User: A methionine sits among lysines and glutamines on one helix of my target, a Deinococcus HTH MarR-type domain-containing protein.

Target: MTPEQDQFIQRMTQVFEAQGAQRILGMLLGALLIHPEGQMNAQELQESLHVSRAAVSQGCTTLEQIGFIEKIRVKGERKSYYRIRPGVWERIALQGIKKLQMFVDVADYGLQLAPNSQLADMKSFFEYWQAAYPRILAEWHSTRKQP

Starting minibinder: SIIERLRRAAEKAYQKFVRLFANFPDADGFARNMLFDRIFSEMFDLYQEALEEVRREVGDEGLRPEAEEALRAIFTDYIYRMIAVMQ

Predicted starting complex, target first:
Amino acid sequence: MTPEQDQFIQRMTQVFEAQGAQRILGMLLGALLIHPEGQMNAQELQESLHVSRAAVSQGCTTLEQIGFIEKIRVKGERKSYYRIRPGVWERIALQGIKKLQMFVDVADYGLQLAPNSQLADMKSFFEYWQAAYPRILAEWHSTRKQP
Amino acid sequence: SIIERLRRAAEKAYQKFVRLFANFPDADGFARNMLFDRIFSEMFDLYQEALEEVRREVGDEGLRPEAEEALRAIFTDYIYRMIAVMQ
Repeated sequence: MTPEQDQFIQRMTQVFEAQGAQRILGMLLGALLIHPEGQMNAQELQESLHVSRAAVSQGCTTLEQIGFIEKIRVKGERKSYYRIRPGVWERIALQGIKKLQMFVDVADYGLQLAPNSQLADMKSFFEYWQAAYPRILAEWHSTRKQP
Repeated sequence: SIIERLRRAAEKAYQKFVRLFANFPDADGFARNMLFDRIFSEMFDLYQEALEEVRREVGDEGLRPEAEEALRAIFTDYIYRMIAVMQ
């Protein structure tokens, strides 16, 4: 790891800590993102990040279960490798957009009890954003195909 | 029925959430929230698929609103169950 790569990993760690993540999660993601091959085995992660085998194992299990990374087999290698799941950022954002349904549903319940403009605005705003994301995602995929 | 299929699928997703949530370290709020978002997305997709099926297969205007409300009630119930687990 170069000093610049270590700084990147530290900044990733800080960004994820601000979201409530344990440091190990941001460290693992940072290492996988900056690695030239985009994949690392558990020993490479331990050595690059100077962390225990237990920390790598637990952190990777967590990241797998929340959908950030996947385990892969590399031909000719006995050890499993980890990599960032393709499309992870879009998928995470999509999950967050779908969750806006909670606000729509609770506003709708409130409107049944006491119709008013604040509840109507709340429902309308979150309905708009949730309904718009398929178009936004389609536009994103279209722009990715154009240099 | 469409309603019973959603209820069984939502229960399965809820039990998955409970099982995975119990295995996370209690200190990582980010990971817990990401798990909630992931399972919420699964339940949301199940609910939307059931809604589309009802709209295709139930042509009686009187019966369709009742079926849609039953689906919504199931979805809402399971979402609040997941919220309770988080607290």

Expert: All structures and outcomes here are computed, with a structure prediction model judging each interface in place of an assay.

User: Binder Arg38 hydrogen-bonds to target Gln65's backbone and touches Ile66; binder Ser41 touches target Gln95 and hydrogen-bonds to Lys98. How does p.Arg38His with p.Ser41Ile fare?

Expert: Far worse than the start, by prediction. No reliable pose emerges, so the cause is unclear.

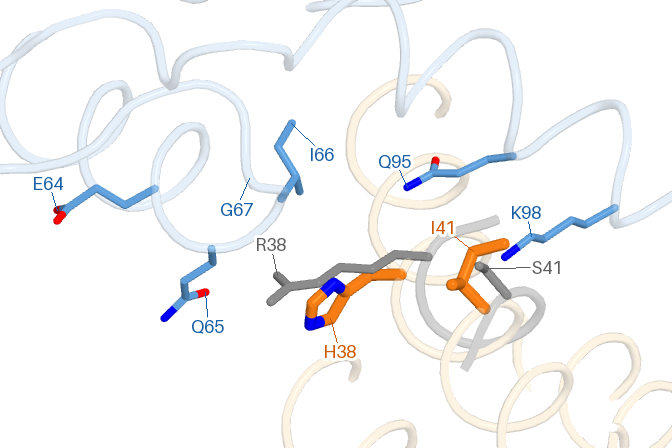
Replacements p.Arg38His and p.Ser41Ile (old gray, new orange) near target Gln65, Ile66, Gln95 and Lys98 (blue). These views use one predicted model apiece and draw its polar contacts as dashes; the discussion ignores those that don't recur across predictions.

User: Gly29 makes a backbone hydrogen bond with target Gly20, and Ile79 touches target Met102. Is p.Gly29Arg with p.Ile79Ser a worse binder?

Expert: No, it is predicted to bind better, becoming the best design so far. Arg29 keeps the bond and adds packing on target Gly20, while Ser79 makes no steady contact. Replacing glycine may also steady the helix.

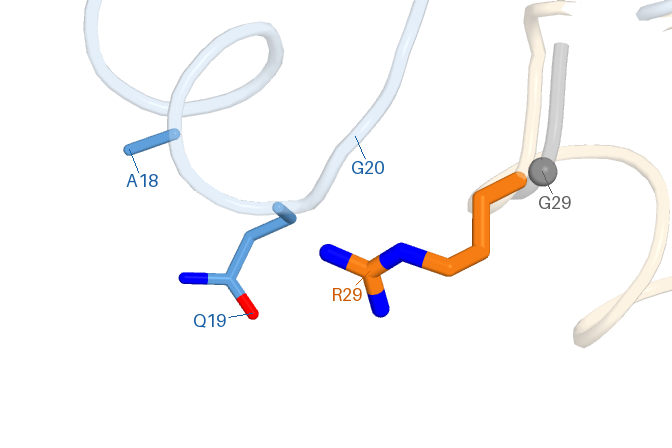
Replacement p.Gly29Arg near target Gln19 and Gly20.

User: Ser41 and Asp45 both engage target Lys98, the latter through a salt bridge. Does p.Ser41His with p.Asp45Glu bind less well than that design?

Expert: Yes, in the prediction. His41 rests against target Leu94, Gln95 and Lys98, but Glu45 only grazes Lys98. Losing both polar bonds probably outweighs the added packing.

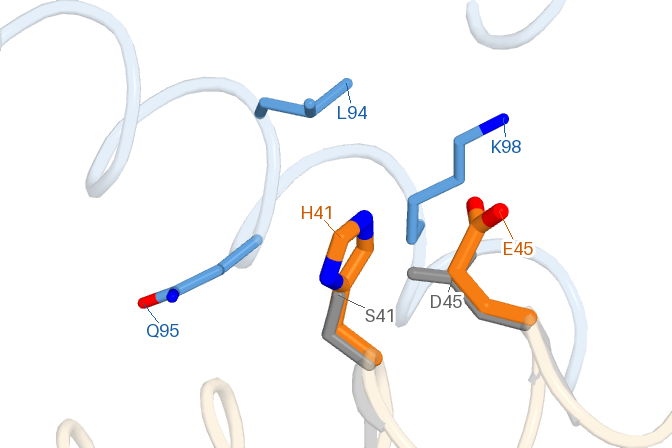
Replacements p.Ser41His and p.Asp45Glu near target Leu94, Gln95 and Lys98.

User: Phe24 touches target Thr62, Gln65 and Ile66; Phe30 touches target Phe16, Phe68 and residues 19–21; Asp37 pairs with target Lys99. Is my colleague right that p.Phe24Tyr, p.Phe30Met and p.Asp37Ser together weaken binding?

Expert: Yes, predicted binding is far poorer, with no dependable pose. Disturbing two aromatic contacts could be responsible.

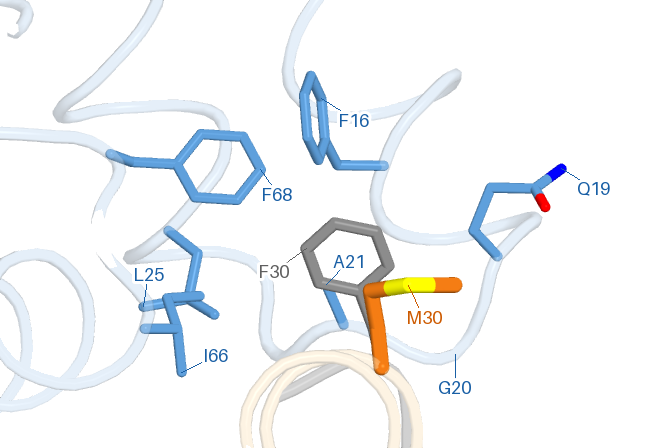
Replacement p.Phe30Met, overlaid on the earlier pose, near target Phe16 and Phe68.

User: Asp28 touches target Ala21 and hydrogen-bonds to Gln22's backbone. My supervisor asks whether p.Asp28Arg, with p.Phe30Trp and p.Arg38Asp at the contacts already described, binds better.

Expert: No, it is predicted to be far poorer, and its placement is uncertain. Two charge reversals and a larger ring are all suspects.

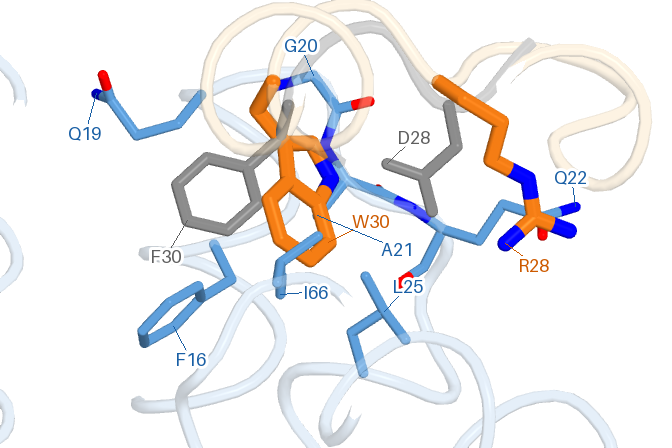
Replacements p.Phe30Trp and p.Asp28Arg, overlaid on the earlier pose, near target Phe16, Ala21 and Gln22.

User: Ser1 has no steady contact, Pro25 grazes target Gln22, and Phe44 touches target Lys98 and Gln101. How do p.Ser1Gly, p.Pro25Arg and p.Phe44Tyr fare together?

Expert: Better by prediction, so all are carried forward. Tyr44 keeps both contacts, its hydroxyl perhaps suiting these polar neighbors, while Gly1 and Arg25 make no lasting ones. Binder Arg72 gains a salt bridge to target Asp105, though other contacts fade.

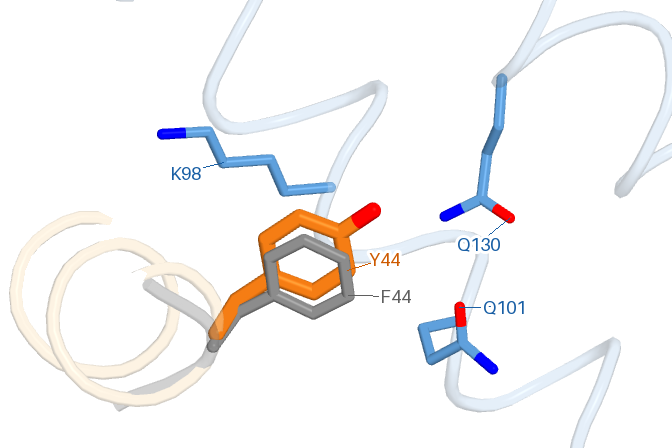
Replacement p.Phe44Tyr near target Lys98 and Gln101.

User: Phe40 touches target Lys98, Lys99 and Met102; Arg72 pairs with target Asp105 and Asp108. Is p.Phe40Asp with p.Arg72Tyr a worse binder?

Expert: Yes, far worse in the model. Asp40 only brushes target Lys99, and Tyr72 hydrogen-bonds to target Gln101 and Asp105, probably poor compensation for the lost hydrophobic packing and salt bridges.

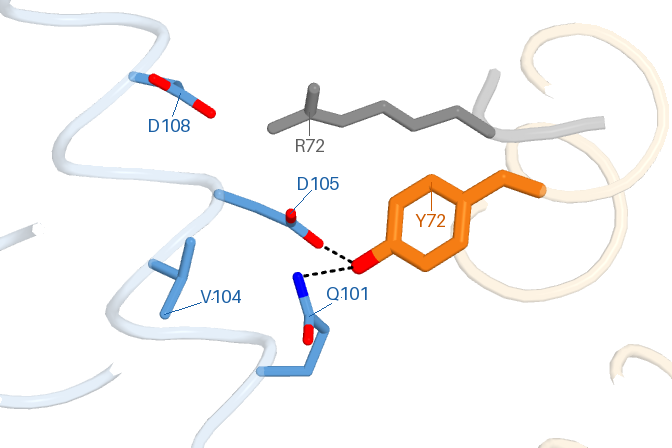
Replacement p.Arg72Tyr near target Gln101, Asp105 and Asp108.

User: Asp28 lies against target residues 20–22, Asp37 against Lys99, and Phe75 against Gln101. Does combining p.Asp28Gln, p.Asp37Trp and p.Phe75Arg bind less well?

Expert: Yes, far less well by prediction. Without a trustworthy pose, contacts cannot explain why.

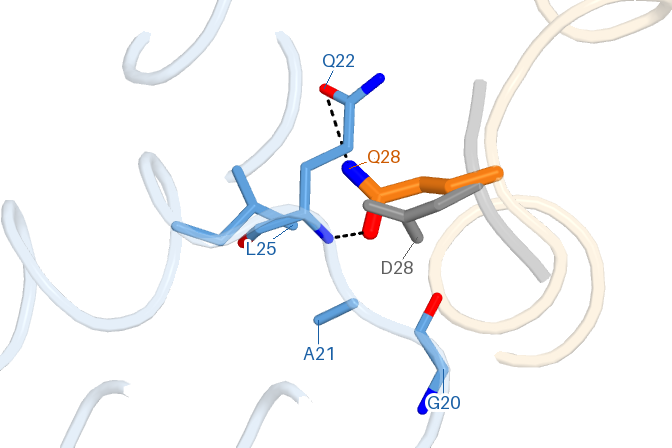
Replacement p.Asp28Gln near target Gly20, Ala21 and Gln22.

User: Phe24 covers target Thr62, Gln65 and Ile66, while Arg29 now only grazes Gly20 and Gln19, and Ile83 grazes Met102. Do p.Phe24Asn, p.Arg29Ile and p.Ile83Glu weaken binding, as my colleague thinks?

Expert: The prediction agrees. Asn24 hydrogen-bonds to target Gln65, Ile29 skims Gly20, and Glu83 meets Met102. The ring's lost packing is a plausible cause.

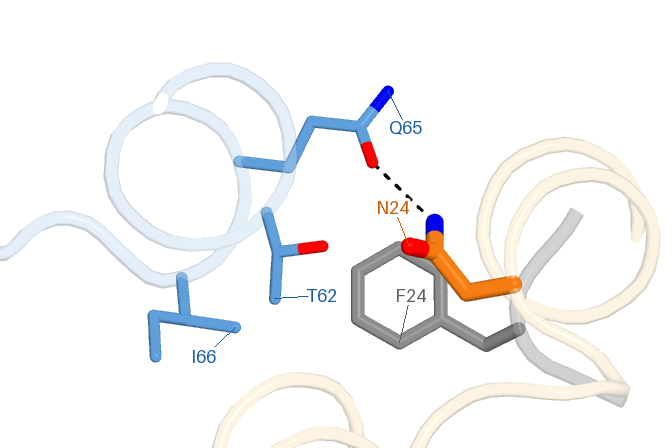
Replacement p.Phe24Asn near target Thr62, Gln65 and Ile66.

User: Arg8 has no steady contact, Phe40 touches target Lys98, Lys99 and Met102, and Ser41 hydrogen-bonds to Lys98. Do p.Arg8Ala, p.Phe40Ile and p.Ser41Ala make a better binder?

Expert: Yes, by prediction, and this becomes the best design so far. Ala8 stays clear, Ile40 touches target Lys99 and Met102, and Ala41 touches Gln95 and Lys98. Binder Tyr47 now reaches target Gln101, and Phe75 reaches Met102. Smaller nonpolar side chains may let the helices nestle closer.

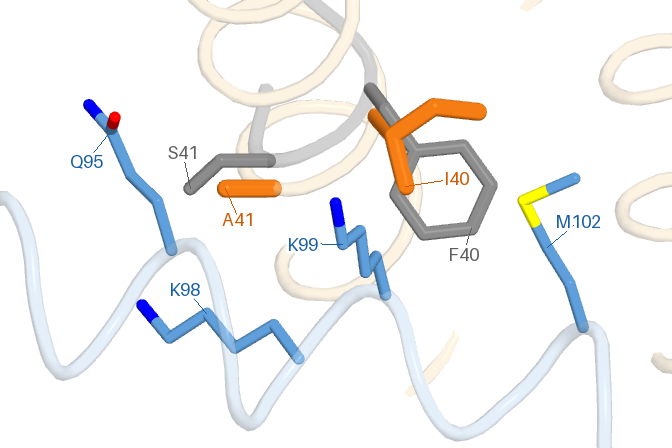
Replacements p.Phe40Ile and p.Ser41Ala near target Gln95, Lys98, Lys99 and Met102.

User: Asp28 bonds to target Gln22's backbone, and Ala41 touches target Gln95 and Lys98. How does p.Asp28Ser with p.Ala41Ser fare?

Expert: It is predicted to fare worse. Ser28 bonds to target Gly20's backbone instead, and Ser41 loses Lys98. Either shift could matter.

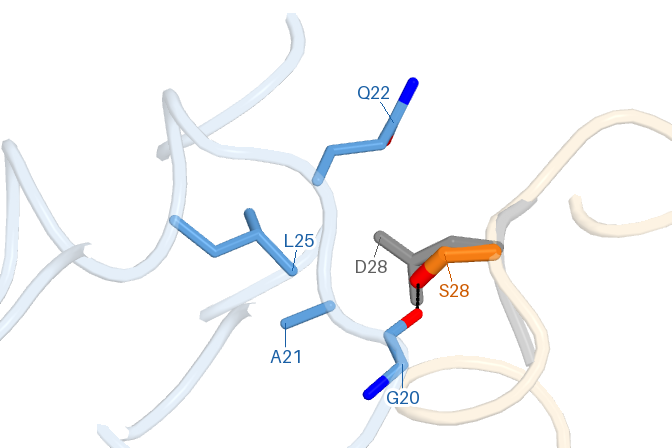
Replacement p.Asp28Ser near target Gly20, Ala21 and Gln22.

User: Besides Asp28 on that loop, Leu35 grazes target Gln65 and Ile66. Is p.Asp28Glu with p.Leu35Val a worse binder?

Expert: Yes, as modelled. Val35 skims target Ile66, and Glu28 touches only Gln22, without the hydrogen bond. The charge is unchanged, so length probably matters.

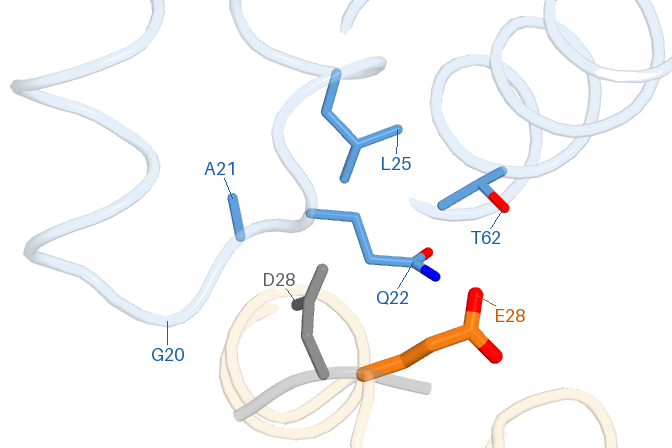
Replacement p.Asp28Glu near target Gly20, Ala21 and Gln22.

User: Phe30 spans target Phe16, Phe68 and residues 19–21, Arg38 bonds to Gln65, and Tyr44 touches Lys98 and Gln101. Does combining p.Phe30Leu, p.Arg38Met and p.Tyr44Lys bind less well?

Expert: Yes, predicted binding falls sharply. Leu30 loses target Gly20 and Phe68, Met38 trades its bond for packing on Gln95, and Lys44 adds a bond to Gln130. Binder Asp28 also loses its bond, suggesting the hold on the target loop loosens.

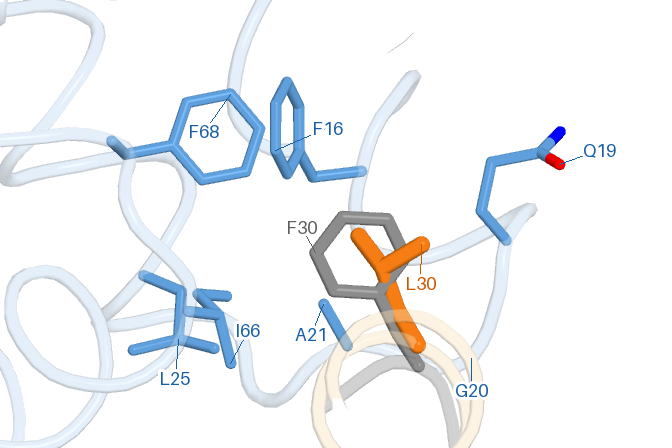
Replacement p.Phe30Leu near target Phe16, Gly20 and Phe68.

User: Asp37 pairs with target Lys99, Tyr80 grazes Val106, and Ile83 touches Met102. Does my colleague rightly expect poorer binding from p.Asp37Ser, p.Tyr80Trp and p.Ile83Val?

Expert: No, predicted binding is comparable, and the best design so far stays. Ser37 hydrogen-bonds to target Lys99, and Trp80 reaches Met102 as Val83 recedes, so the new contacts may offset the losses.

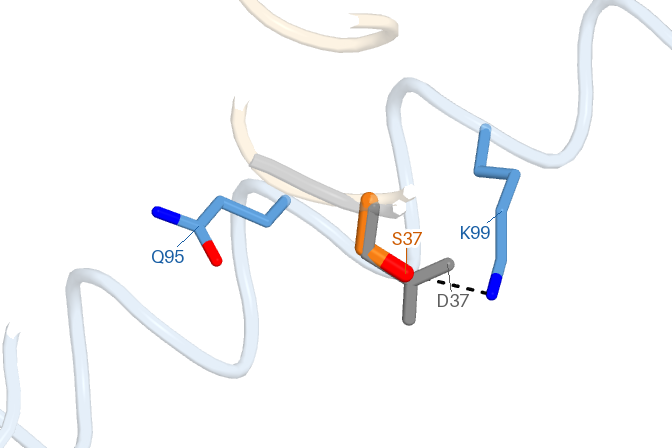
Replacement p.Asp37Ser near target Gln95 and Lys99.

User: Leu20 grazes target Gln65, Asp37 pairs with Lys99, and Tyr47 touches Gln101. Do p.Leu20Phe, p.Asp37Met and p.Tyr47Leu make a better binder?

Expert: No, a poorer one by prediction. Phe20 still only grazes, Met37 touches target Gln95, Gly96 and Lys99, and Leu47 loses contact. Depriving Lys99 of its polar partner may contribute.

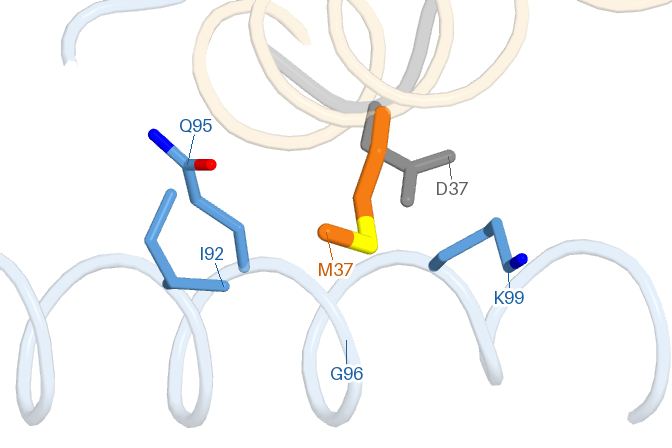
Replacement p.Asp37Met near target Gln95, Gly96 and Lys99.

User: Asp28 holds the target loop, Arg72 pairs with target Asp105 and Asp108, and Phe75 touches Gln101 and Met102. How do p.Asp28Glu, p.Arg72Lys and p.Phe75His fare?

Expert: Far worse, in the prediction. Glu28 again lacks the hydrogen bond, Lys72 pairs only with target Asp108, and His75 loses Met102. These seemingly conservative losses probably add up.

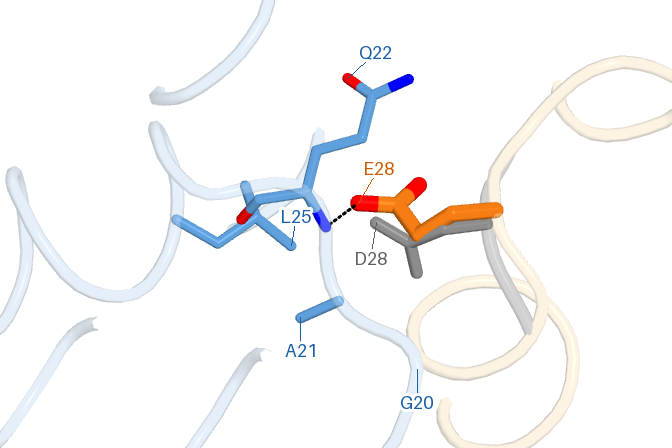
Replacement p.Asp28Glu near target Ala21 and Gln22.

User: Phe36 and Ile83 both touch target Met102. Is p.Phe36Ile with p.Ile83Met a worse binder?

Expert: Yes, by prediction. Ile36 loses contact, Met83 hardly reaches, and binder Ile40 comes away too. The hydrophobic cluster around the methionine appears to loosen.

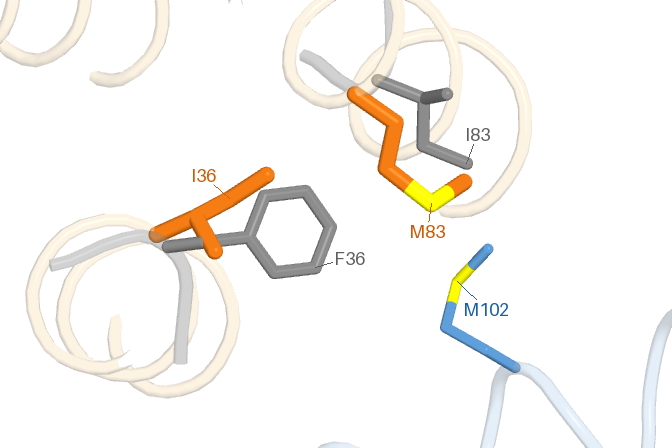
Replacements p.Ile83Met and p.Phe36Ile near target Met102.

User: Ser79 now touches target Met102, as does Ile83. Does p.Ser79His with p.Ile83Leu bind less well?

Expert: Yes, far less well as modelled. His79 touches the methionine, but Leu83 does not, and binder Ile40 and Phe75 lose it. The bulky ring may displace them.

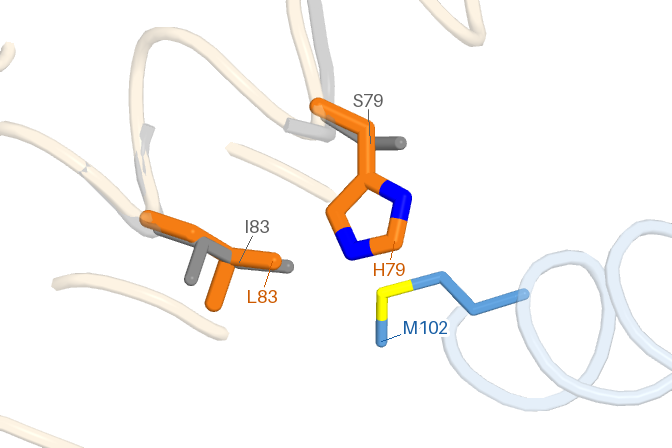
Replacements p.Ser79His and p.Ile83Leu near target Met102.

User: Asp28 bonds to target Gln22, Arg72 pairs with Asp105 and Asp108, and Ile83 touches Met102. Is my colleague right that p.Asp28Gly, p.Arg72Val and p.Ile83Arg weaken binding?

Expert: Yes, greatly, according to the prediction. Gly28 skims target Gly20, Val72 skims Asp105, and Arg83 makes no steady contact. New backbone bonds to the target loop apparently cannot compensate.

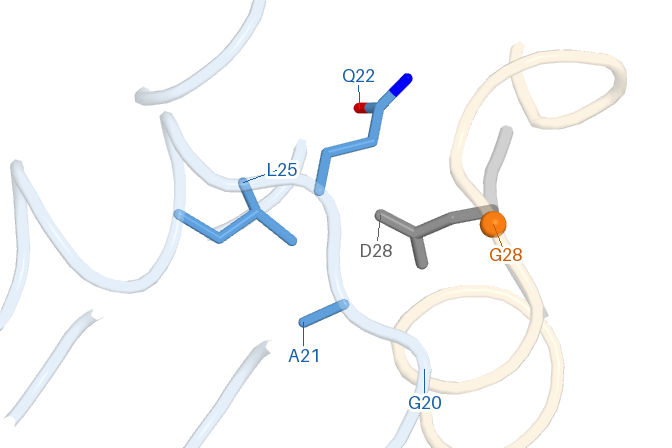
Replacement p.Asp28Gly near target Gly20, Ala21 and Gln22.

User: Which design is best overall, and what does this target want?

Expert: The best carries p.Ser1Gly, p.Arg8Ala, p.Pro25Arg, p.Gly29Arg, p.Phe40Ile, p.Ser41Ala, p.Phe44Tyr and p.Ile79Ser. It is predicted to bind far better than the start, with a confidently modelled interface.

Sequence: GIIERLRAAAEKAYQKFVRLFANFRDADRFARNMLFDRIIAEMYDLYQEALEEVRREVGDEGLRPEAEEALRAIFTDYSYRMIAVMQ

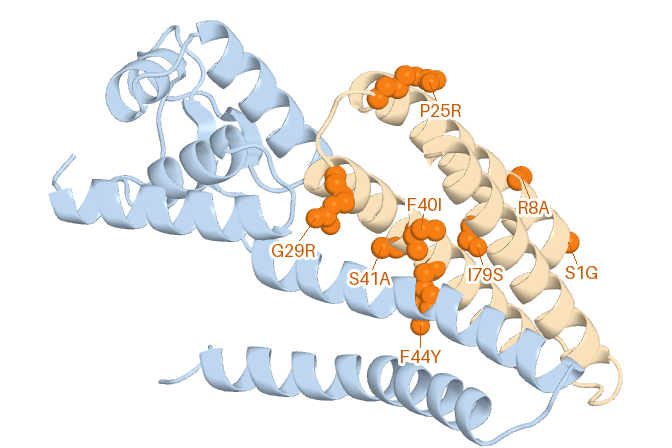
The final complex, with target pale blue, binder pale orange and changed side chains as orange spheres.

Replacements came in groups, so individual roles are inferred. The predictions favor binder Phe24 and Phe30 on the hydrophobic patch around target Ile66, Phe16 and Phe68, with short Asp28 and long Arg38 bonding to the target backbone. Around target Met102, they favor nonpolar Phe36, Ile40, Phe75 and Ile83, with small Ser79. Small Ala41 and aromatic Tyr44 and Tyr47 suit the stretch from target Gln95 to Gln101.

They also favor complementary partners: Asp45 for target Lys98, Asp37 or perhaps serine for Lys99, and Arg72 for Asp105 and Asp108. They disfavor bulk at binder positions 41 and 79, charge at 40 and 83, and even conservative replacements at 28, 30 and 72.